# Tuning a nanobody against a Devosia CENP-V/GFA protein

The target was a CENP-V/GFA domain-containing protein from an unclassified Devosia, possibly just one domain of it. The binding site spanned strands, helices and loops, mixing aromatic and aliphatic side chains with several arginines.

Target sequence: MADKSATRTARCACGQLRIELRGEPIRTYACACRECQRITGSAFAYRAMFEASAVVARNGSTLSWHRSEGPGRWIEHVRCPDCGTLVYQQGEALGDRISVSAGCFGDQAFPAPVMLYFASRKHHWLNLSVPVTG

Starting nanobody: QVQLVESGGGLVQAGASLRLSCAASGSSSDIILIQMGWYRQAPGKQRELVAAINVDFGSINYADSVKGRFTISRDRAKNMVYLQMNSLKPEDTAVYYCNFELFDSYLFYLSWGQGTQVTVSS

Backbone model:
């Protein structure tokens, strides 16, 4: 009964910023580097990467923050201007890919991270039921 | 920026051996190495996988055409990757590329070397 071409919607906490994607993510992962902790305001980031061509729709107002990742490389962080939720990331450094905050899908059955990256930088009390590296 | 430099290519007779080396530089604690490998490209053909090592799990994958003849290995202390090529055939003639898959907190990406020519004559 599962339809692999089915769509999923990620939304901000207030609901006005939404992005709809078709299919399965290329990769779902977690990252405990310090910048990911700061950007999310949490112990780690939980992200799902999709091909940009998987985007079916984008709705709502956005607030963008562009972060330089080196010469000619940048990441746009896209937030809801009303509630502040970080919903997705895109930009030159991601190329033809888009990275979605996986918690914004609101789906407890959403695929688990395949790895927690930069685990040496995590809070000592954090233990996820996934492989760790870094 | 991770930079990869291959060495060890050359012209040899069929049946001979060669050892390719790949030196990686420019790594940092902000970059995670996911996979290391060797690809090759013969004129007019697509680049193809030869051998790869997954860093975290240690699994090794070889193309069917090289199994039993080629061996990939690494030296963690020297940040080196090797391809031992035994029983070389004219069909192995190609430019061989070292390749790393890397993660930098936002992007999984590939880094490639310049390539080293291997020519096998009968």
């Amino acid at each position: 009964m599962a339809d692999k071409s089915a769509t999923r919607t990620a939304r901000c906490a207030c609901g006005q910023l939404r992005i709809e994607l078709r299919g399965e993510p290329i990769r779902t992962y977690a990252c405990a580097c310090r910048e990911c902790q700061r950007i999310t305001g949490s112990a780690f980031a939980y992200r799902a990467m999709f091909e940009a061509s998987a985007v079916v729709a984008r709705n709502g107002s956005t607030l963008s923050w562009h972060r330089s990742e080196g010469p000619g490389r940048w990441i746009e962080h896209v937030r809801c201007p009303d509630c502040g939720t970080l919903v997705y990331q895109q930009g030159e450094a991601l190329g033809d890919r888009i990275s979605v905050s996986a918690g914004c899908f609101g789906d407890q059955a959403f695929p688990a991270p395949v790895m927690l990256y930069f685990a040496s930088r995590k809070h000592h009390w954090l233990n996820l039921s996934v492989p760790v590296t870094g | 920026q991770v930079q990869l430099v291959e060495s060890g290519g050359g012209l040899v007779q069929a049946g001979a051996s060669l050892r390719l080396s790949c030196a990686a530089s420019g790594s940092s604690s902000d970059i995670i190495l996911i996979q290391m490998g060797w690809y090759r490209q013969a004129p007019g053909k697509q680049r193809e996988l030869v051998a790869a090592i997954n860093v975290d799990f240690g699994s090794i994958n070889y193309a069917d055409s090289v199994k039993g003849r080629f061996t990939i290995s690494r030296d963690r202390a020297k940040n080196m990757v090797y391809l031992q090529m035994n029983s070389l055939k004219p069909e192995d003639t190609a430019v061989y590329y070292c390749n790393f898959e890397l993660f930098d907190s936002y992007l999984f990406y590939l880094s490639w070397g310049q390539g080293t020519q291997v020519t096998v004559s009968s």

Residues are numbered sequentially along each chain, not by an antibody scheme. All structures and outcomes came from computation rather than experiment. In each round, a script mutated the working design, the best nanobody so far, and the variant was compared with it.

## Round 1

With arginine in place of Ser29 in CDR1 and histidine in place of Glu101 in CDR3, the variant scored below the starting design. It had no reliable pose. Ser29's backbone had hydrogen-bonded to the target's Arg121, and Glu101 had paired with the target's Arg27. Adding a positive charge and removing a negative one probably suited these arginines poorly.

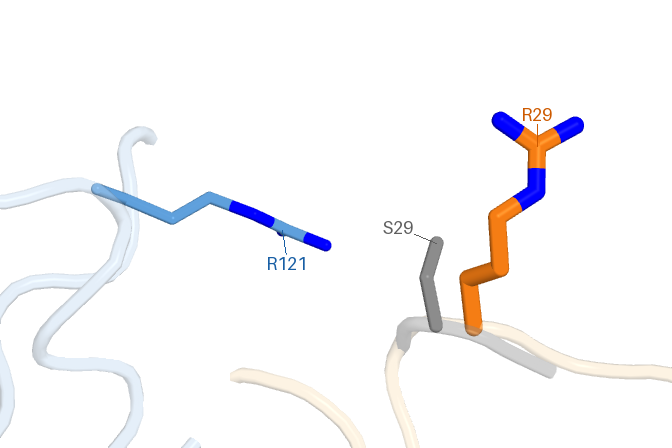
Arginine in place of Ser29 with the target's Arg121, showing the old side chain in gray, the new in orange and the target in blue. Dashes in these pictures mark polar contacts in a single prediction; some don't hold up in repeat predictions, and the text doesn't count them.

## Round 2

Aspartate in place of Asn54 in CDR2 and tryptophan in place of Phe108 in CDR3 scored above the starting design, and the variant became the working design. Asp54 formed a salt bridge to the target's Arg27, as did Asp56, while Glu101 lost its own. The larger ring at 108 kept the target's Arg27, Tyr29, Met49 and Tyr117 and also reached Leu94. Either charge pairing or broader packing could explain the gain.

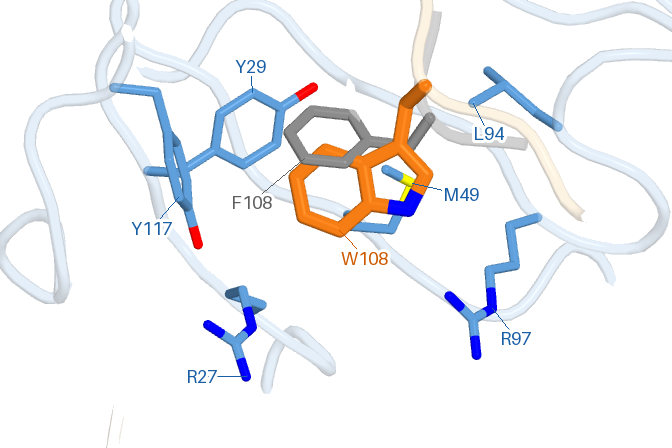
Tryptophan in place of Phe108 among the target's Arg27, Tyr29, Met49, Leu94 and Tyr117, with the old binder laid onto the new pose.

## Round 3

Glutamine in place of Ile32 and tyrosine in place of Asp56 scored below the working design. Gln32 still lay against the target's Tyr117 and Phe118 and hydrogen-bonded to Thr133, but no longer packed on Thr133 or Gly134. Tyr56 reached the target's Pro131 while giving up the Arg27 salt bridge and the Tyr117 contacts. The new interactions apparently did not compensate.

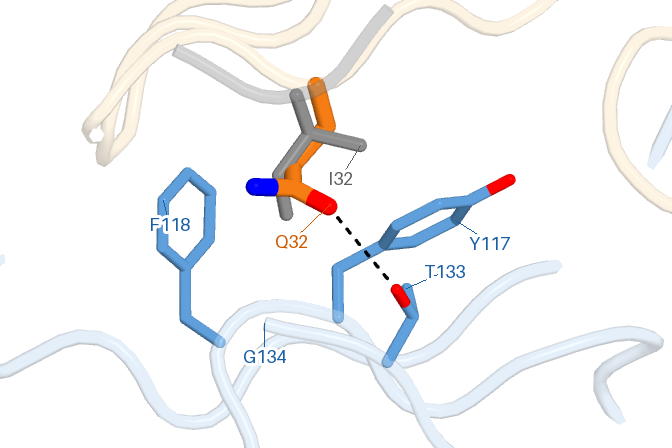
Glutamine in place of Ile32, with the target's Tyr117, Phe118, Thr133 and Gly134.

## Round 4

The variant with proline in place of Ile34 and threonine in place of Ser105 scored far below the working design. Its placement was uncertain. Ile34 had rested on the target's Tyr117, whereas Ser105 only grazed the target. Proline may have distorted CDR1, though threonine could also have contributed.

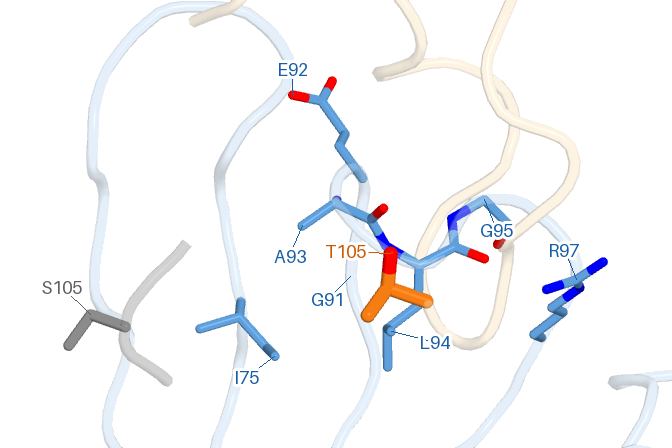
Threonine in place of Ser105, with the target's Ile75, Ala93, Leu94 and Arg97, the variant laid onto the earlier design's pose.

## Round 5

This round put valine in place of Ile34, lysine in place of Glu101, tryptophan in place of Phe103 and glutamate in place of Leu107, and scored far below the working design. No dependable complex emerged. Lysine reversed a charge that had paired with the target's Arg97, and glutamate replaced a leucine lying against the target's Glu69, Arg73, Ile75 and Ala93. Both were plausible liabilities, but neither was tested alone.

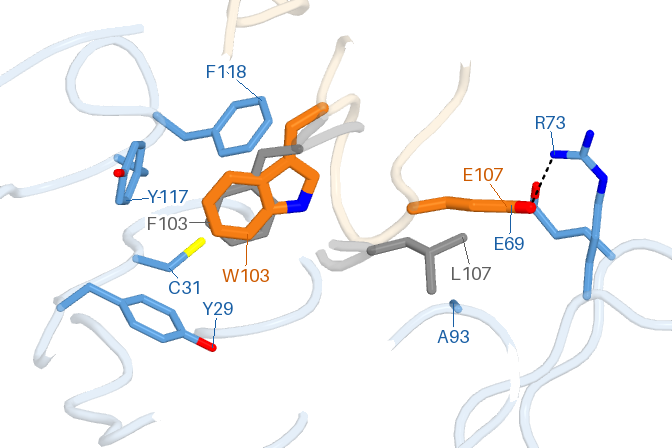
Tryptophan in place of Phe103 and glutamate in place of Leu107, with the target's Tyr29, Glu69, Arg73, Tyr117 and Phe118.

## Round 6

Glycine in place of Glu101, isoleucine in place of both Phe103 and Ser105, and leucine in place of Tyr106 scored far below the working design. The nanobody could not be placed with confidence. Together, the mutations removed the acid facing the target's Arg97 and two aromatic rings, including the tyrosine that had hydrogen-bonded to the target's Arg67 and Glu69.

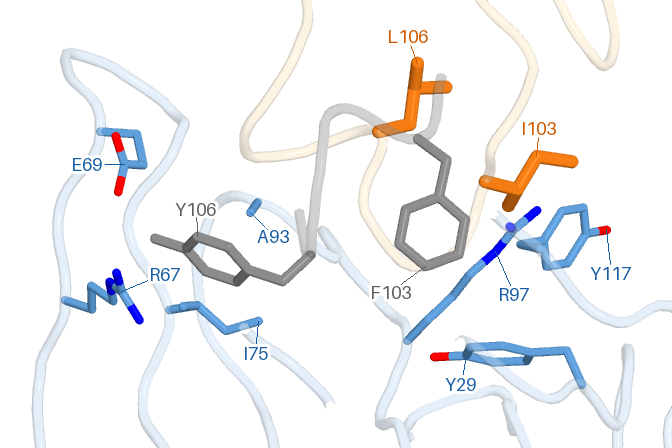
Leucine in place of Tyr106 and isoleucine in place of Phe103, with the target's Tyr29, Arg67, Glu69 and Tyr117, the variant laid onto the earlier design's pose.

## Round 7

With threonine in place of Ile34 and asparagine in place of Phe57, the nanobody scored far below the working design. Its pose was unresolved. The original side chains had covered the target's Tyr117 and Val114, respectively, and smaller, polar replacements probably matched those surfaces less well.

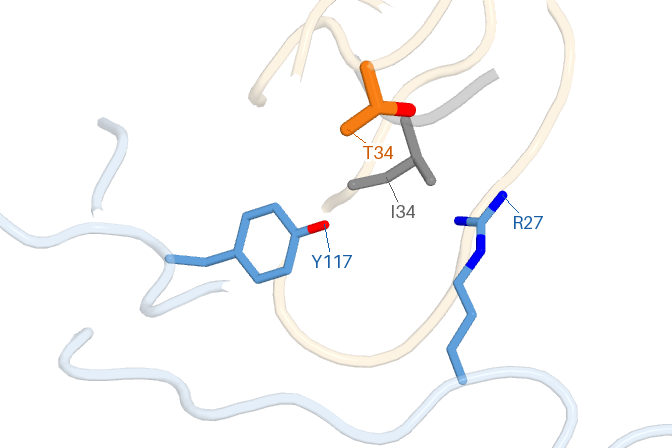
Threonine in place of Ile34, with the target's Arg27 and Tyr117.

## Round 8

Isoleucine in place of Leu102, aspartate in place of Ser105, phenylalanine in place of Trp108 and serine in place of Tyr109 together scored below the working design. Asp105 gained a salt bridge to the target's Arg121, but Phe108 kept only the target's Tyr29 and Met49, and Ser109 merely brushed Arg73 and Ala93. Position 102 made no lasting contact either way. Lost aromatic packing seemed to outweigh the new charge pair.

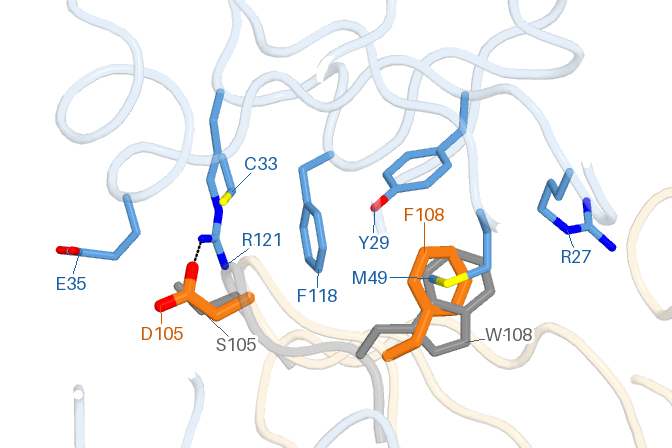
Phenylalanine in place of Trp108 and aspartate in place of Ser105, with the target's Arg27, Tyr29, Met49 and Arg121.

## Round 9

Glycine in place of Ser105 and isoleucine in place of Leu107 scored below the working design. Position 105 stayed at the margin of the interface. Ile107 held the target's Arg73 and Ala93 but lost Glu69 and Ile75, suggesting that branching nearer the backbone shortened its reach. The binder's Tyr106 also shifted, leaving the target's Glu35 and meeting Ile75.

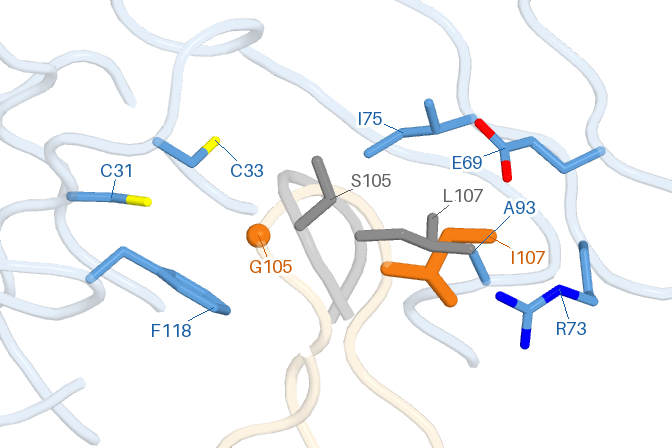
Isoleucine in place of Leu107 and glycine in place of Ser105, with the target's Cys33, Glu69, Arg73, Ile75 and Ala93.

## Round 10

A variant carrying tryptophan in place of Phe57 and proline in place of Leu110 scored below the working design. The bigger ring found no partner beyond the target's Val114. Pro110 made only glancing contact, while the binder's Trp108 lost the target's Leu94 and Tyr109 lost Ala93. Proline may have disturbed this stretch of CDR3.

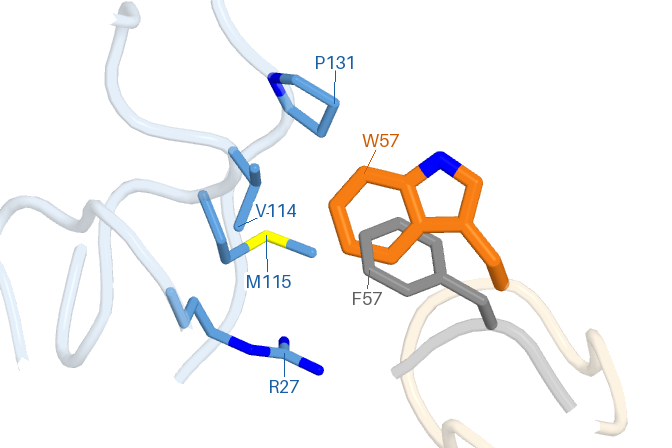
Tryptophan in place of Phe57, with the target's Arg27, Val114, Met115 and Pro131.

## Round 11

Arginine in place of Ser105 and threonine in place of Leu107 scored far below the working design. There was no trustworthy pose to inspect. Arginine may have been too bulky or too positive for this site, and threonine offered less hydrocarbon where leucine had met the target's Ile75 and Ala93.

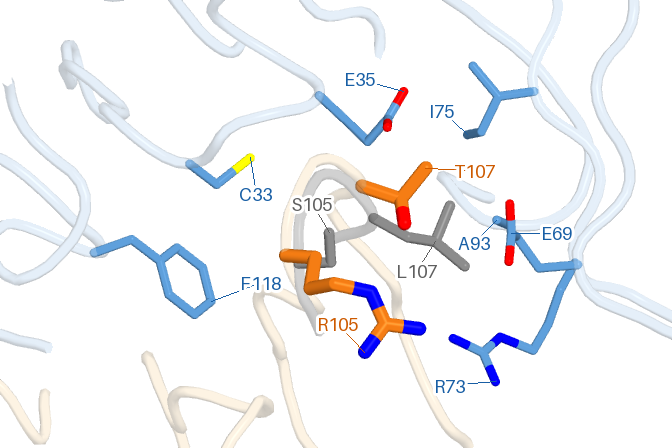
Threonine in place of Leu107 and arginine in place of Ser105, with the target's Glu35, Arg73, Ile75 and Ala93.

## Round 12

With threonine in place of Ile31 and leucine in place of Phe103, the variant scored above the working design and replaced it. Position 31 had no steady contact before or after. Leu103 kept the target's Tyr117 and Phe118 but let go of Tyr29 and Cys31. Meanwhile, the binder's Leu110 gained a backbone-to-backbone hydrogen bond with the target's Ala93 and packed against Leu94. The smaller residue may have let CDR3 settle differently, though the mutations were not separated.

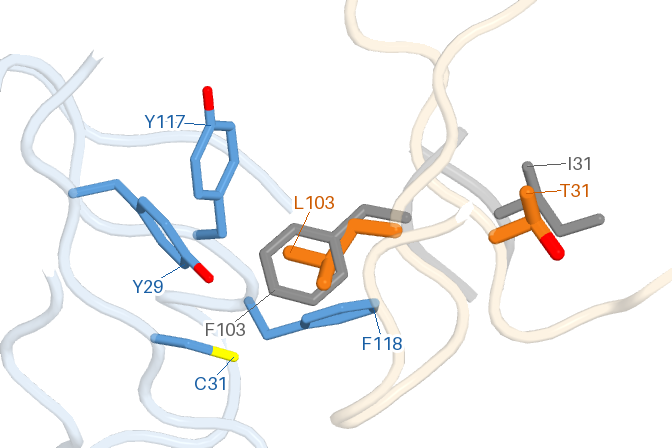
Leucine in place of Phe103 and threonine in place of Ile31, with the target's Tyr29, Cys31, Tyr117 and Phe118.

## Round 13

Glutamate in place of both Ser29 and Asp104, with threonine in place of both Gln35 and Ile60, scored above the working design, and all four were carried forward. None of the old residues had held a steady contact. Glu104, longer than aspartate, reached the target's Arg73 in a salt bridge, and Glu29 hydrogen-bonded to the target's Arg121 through its backbone. Thr35 skimmed the target's Arg27, and Thr60 stayed clear. The new polar contacts may have offset Asp56's loss of the target's Arg27 and Tyr117.

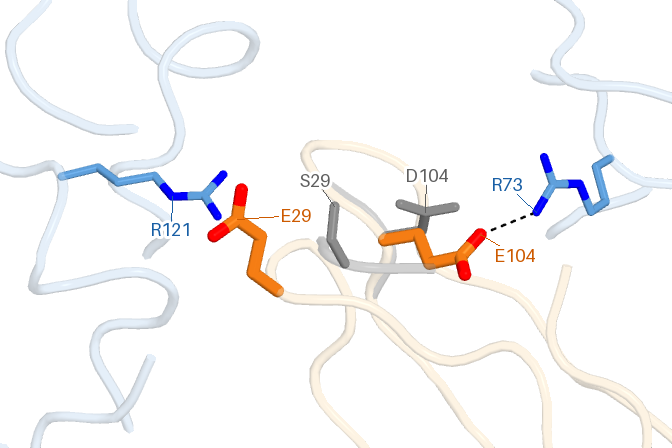
Glutamate in place of Ser29 and of Asp104, with the target's Arg73 and Arg121.

## Round 14

Aspartate in place of Ser105 and phenylalanine in place of Trp108 scored below the working design. Asp105 again paired with the target's Arg121, but the binder's Glu29 lost its bond there. Phe108 no longer reached the target's Arg27 or Leu94, and Glu101 replaced Asp54 as the partner of Arg27. As in round 8, the extra acid apparently could not make up for the smaller ring.

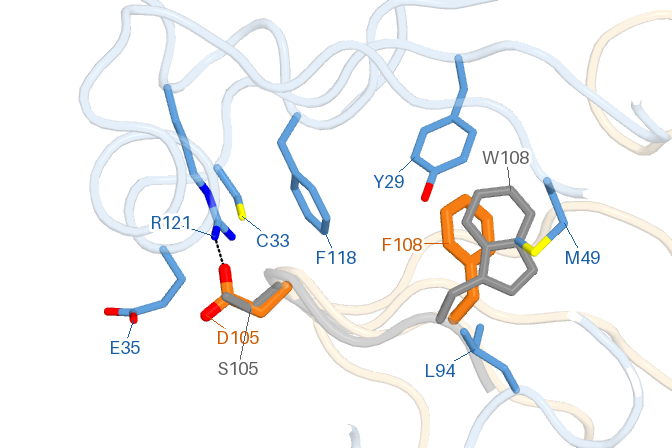
Phenylalanine in place of Trp108 and aspartate in place of Ser105, with the target's Tyr29, Met49, Leu94 and Arg121.

## Round 15

The nanobody with leucine in place of Tyr106 and glycine in place of Tyr109 scored far below the working design. Leu106 kept the target's Glu35 and Arg67 and added Cys36, but lost Ile39 and Glu69, having no hydroxyl for the hydrogen bond. Gly109 hardly met the target's Arg73 and Ala93, and the binder's Glu104 lost its salt bridge.

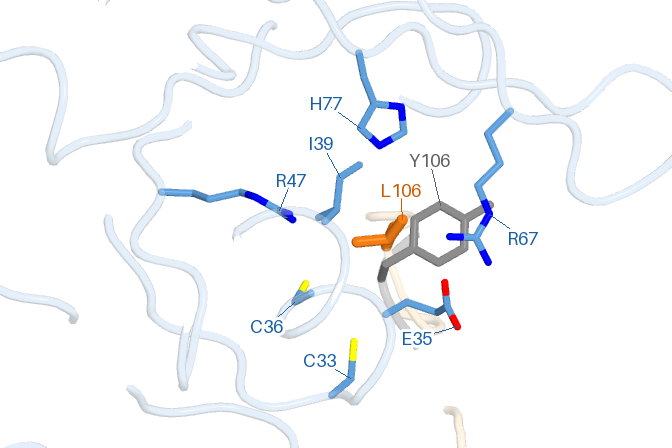
Leucine in place of Tyr106, with the target's Glu35, Cys36, Ile39 and Arg67.

## Round 16

Leucine in place of Tyr106, this time with arginine in place of Tyr109, scored far below the working design. Leu106 made the same contacts as in round 15. Arg109 put a positive charge beside the target's Arg73, where tyrosine had packed, and probably introduced repulsion. A new hydrogen bond from Trp108 to the target's Tyr29 did not rescue the variant.

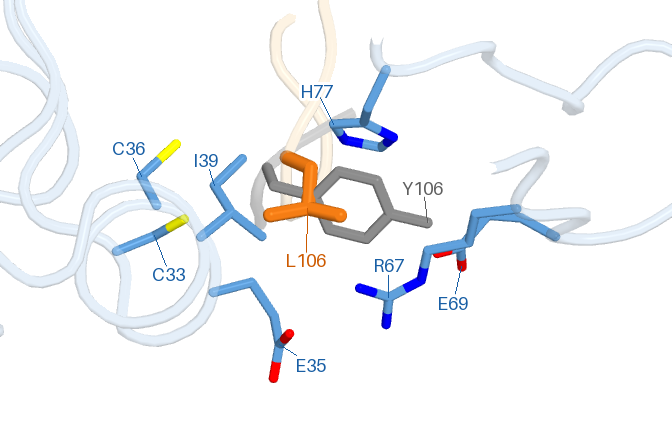
Leucine in place of Tyr106, with the target's Glu35, Cys36, Arg67 and Glu69.

## Round 17

With glutamine in place of Thr35 and glycine in place of Tyr106, the variant scored below the working design. Position 35 remained at the edge of the target's Arg27. Gly106 made a backbone hydrogen bond to the target's Arg47 but lost all of the tyrosine's packing, and Leu107 and Trp108 also shed contacts. The drop was smaller than in rounds 15 and 16, perhaps because Tyr109 remained or because glycine let the loop adapt.

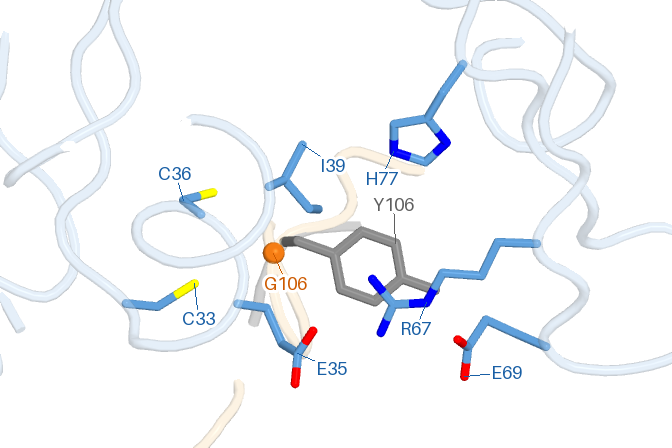
Glycine in place of Tyr106, with the target's Glu35, Ile39, Arg67 and Glu69.

## What this target wants

The best design was the one from round 13, combining the mutations of rounds 2, 12 and 13. It scored far above the starting nanobody, with a moderately confident predicted interface.

Final nanobody: QVQLVESGGGLVQAGASLRLSCAASGSSEDTILITMGWYRQAPGKQRELVAAIDVDFGSTNYADSVKGRFTISRDRAKNMVYLQMNSLKPEDTAVYYCNFELLESYLWYLSWGQGTQVTVSS

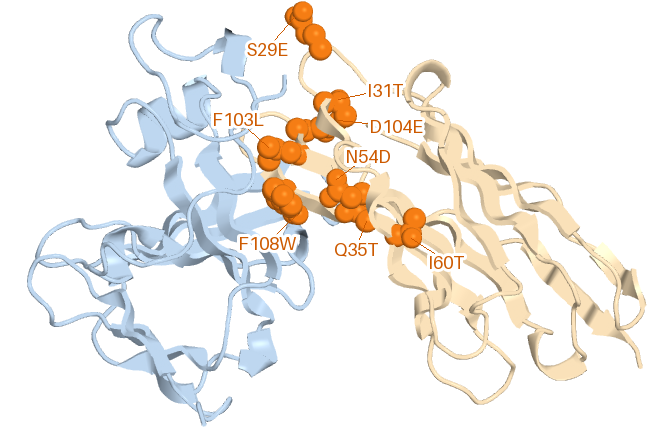
The final complex, with the target in pale blue, the binder in pale orange and side chains that differ from the start as orange spheres.

The predictions favored a CDR3 built around large, mostly aromatic side chains. Tyr106 offered the target's Glu35, Ile39, Arg67 and Glu69 a ring and a hydroxyl, Leu107 reached Ile75 and Ala93, Trp108 spanned Arg27 to Leu94 and Tyr117, and Tyr109 lay against Arg73. The target's Tyr117 and Phe118 suited aliphatic partners, with the binder's Ile32 and Leu103 on both and Ile34 on Tyr117. The binder's Phe57 covered the target's Met115.

Around this core, the models favored acids facing the target's arginines: Asp30 with Arg121, Asp54 with Arg27, Glu101 with Arg97 and Glu104 with Arg73.

Since mutations always came in groups, each preference remains an inference. The predictions argued against adding positive charges or prolines, replacing Ile34 or Ser105, and shrinking the side chains at binder positions 106 to 109.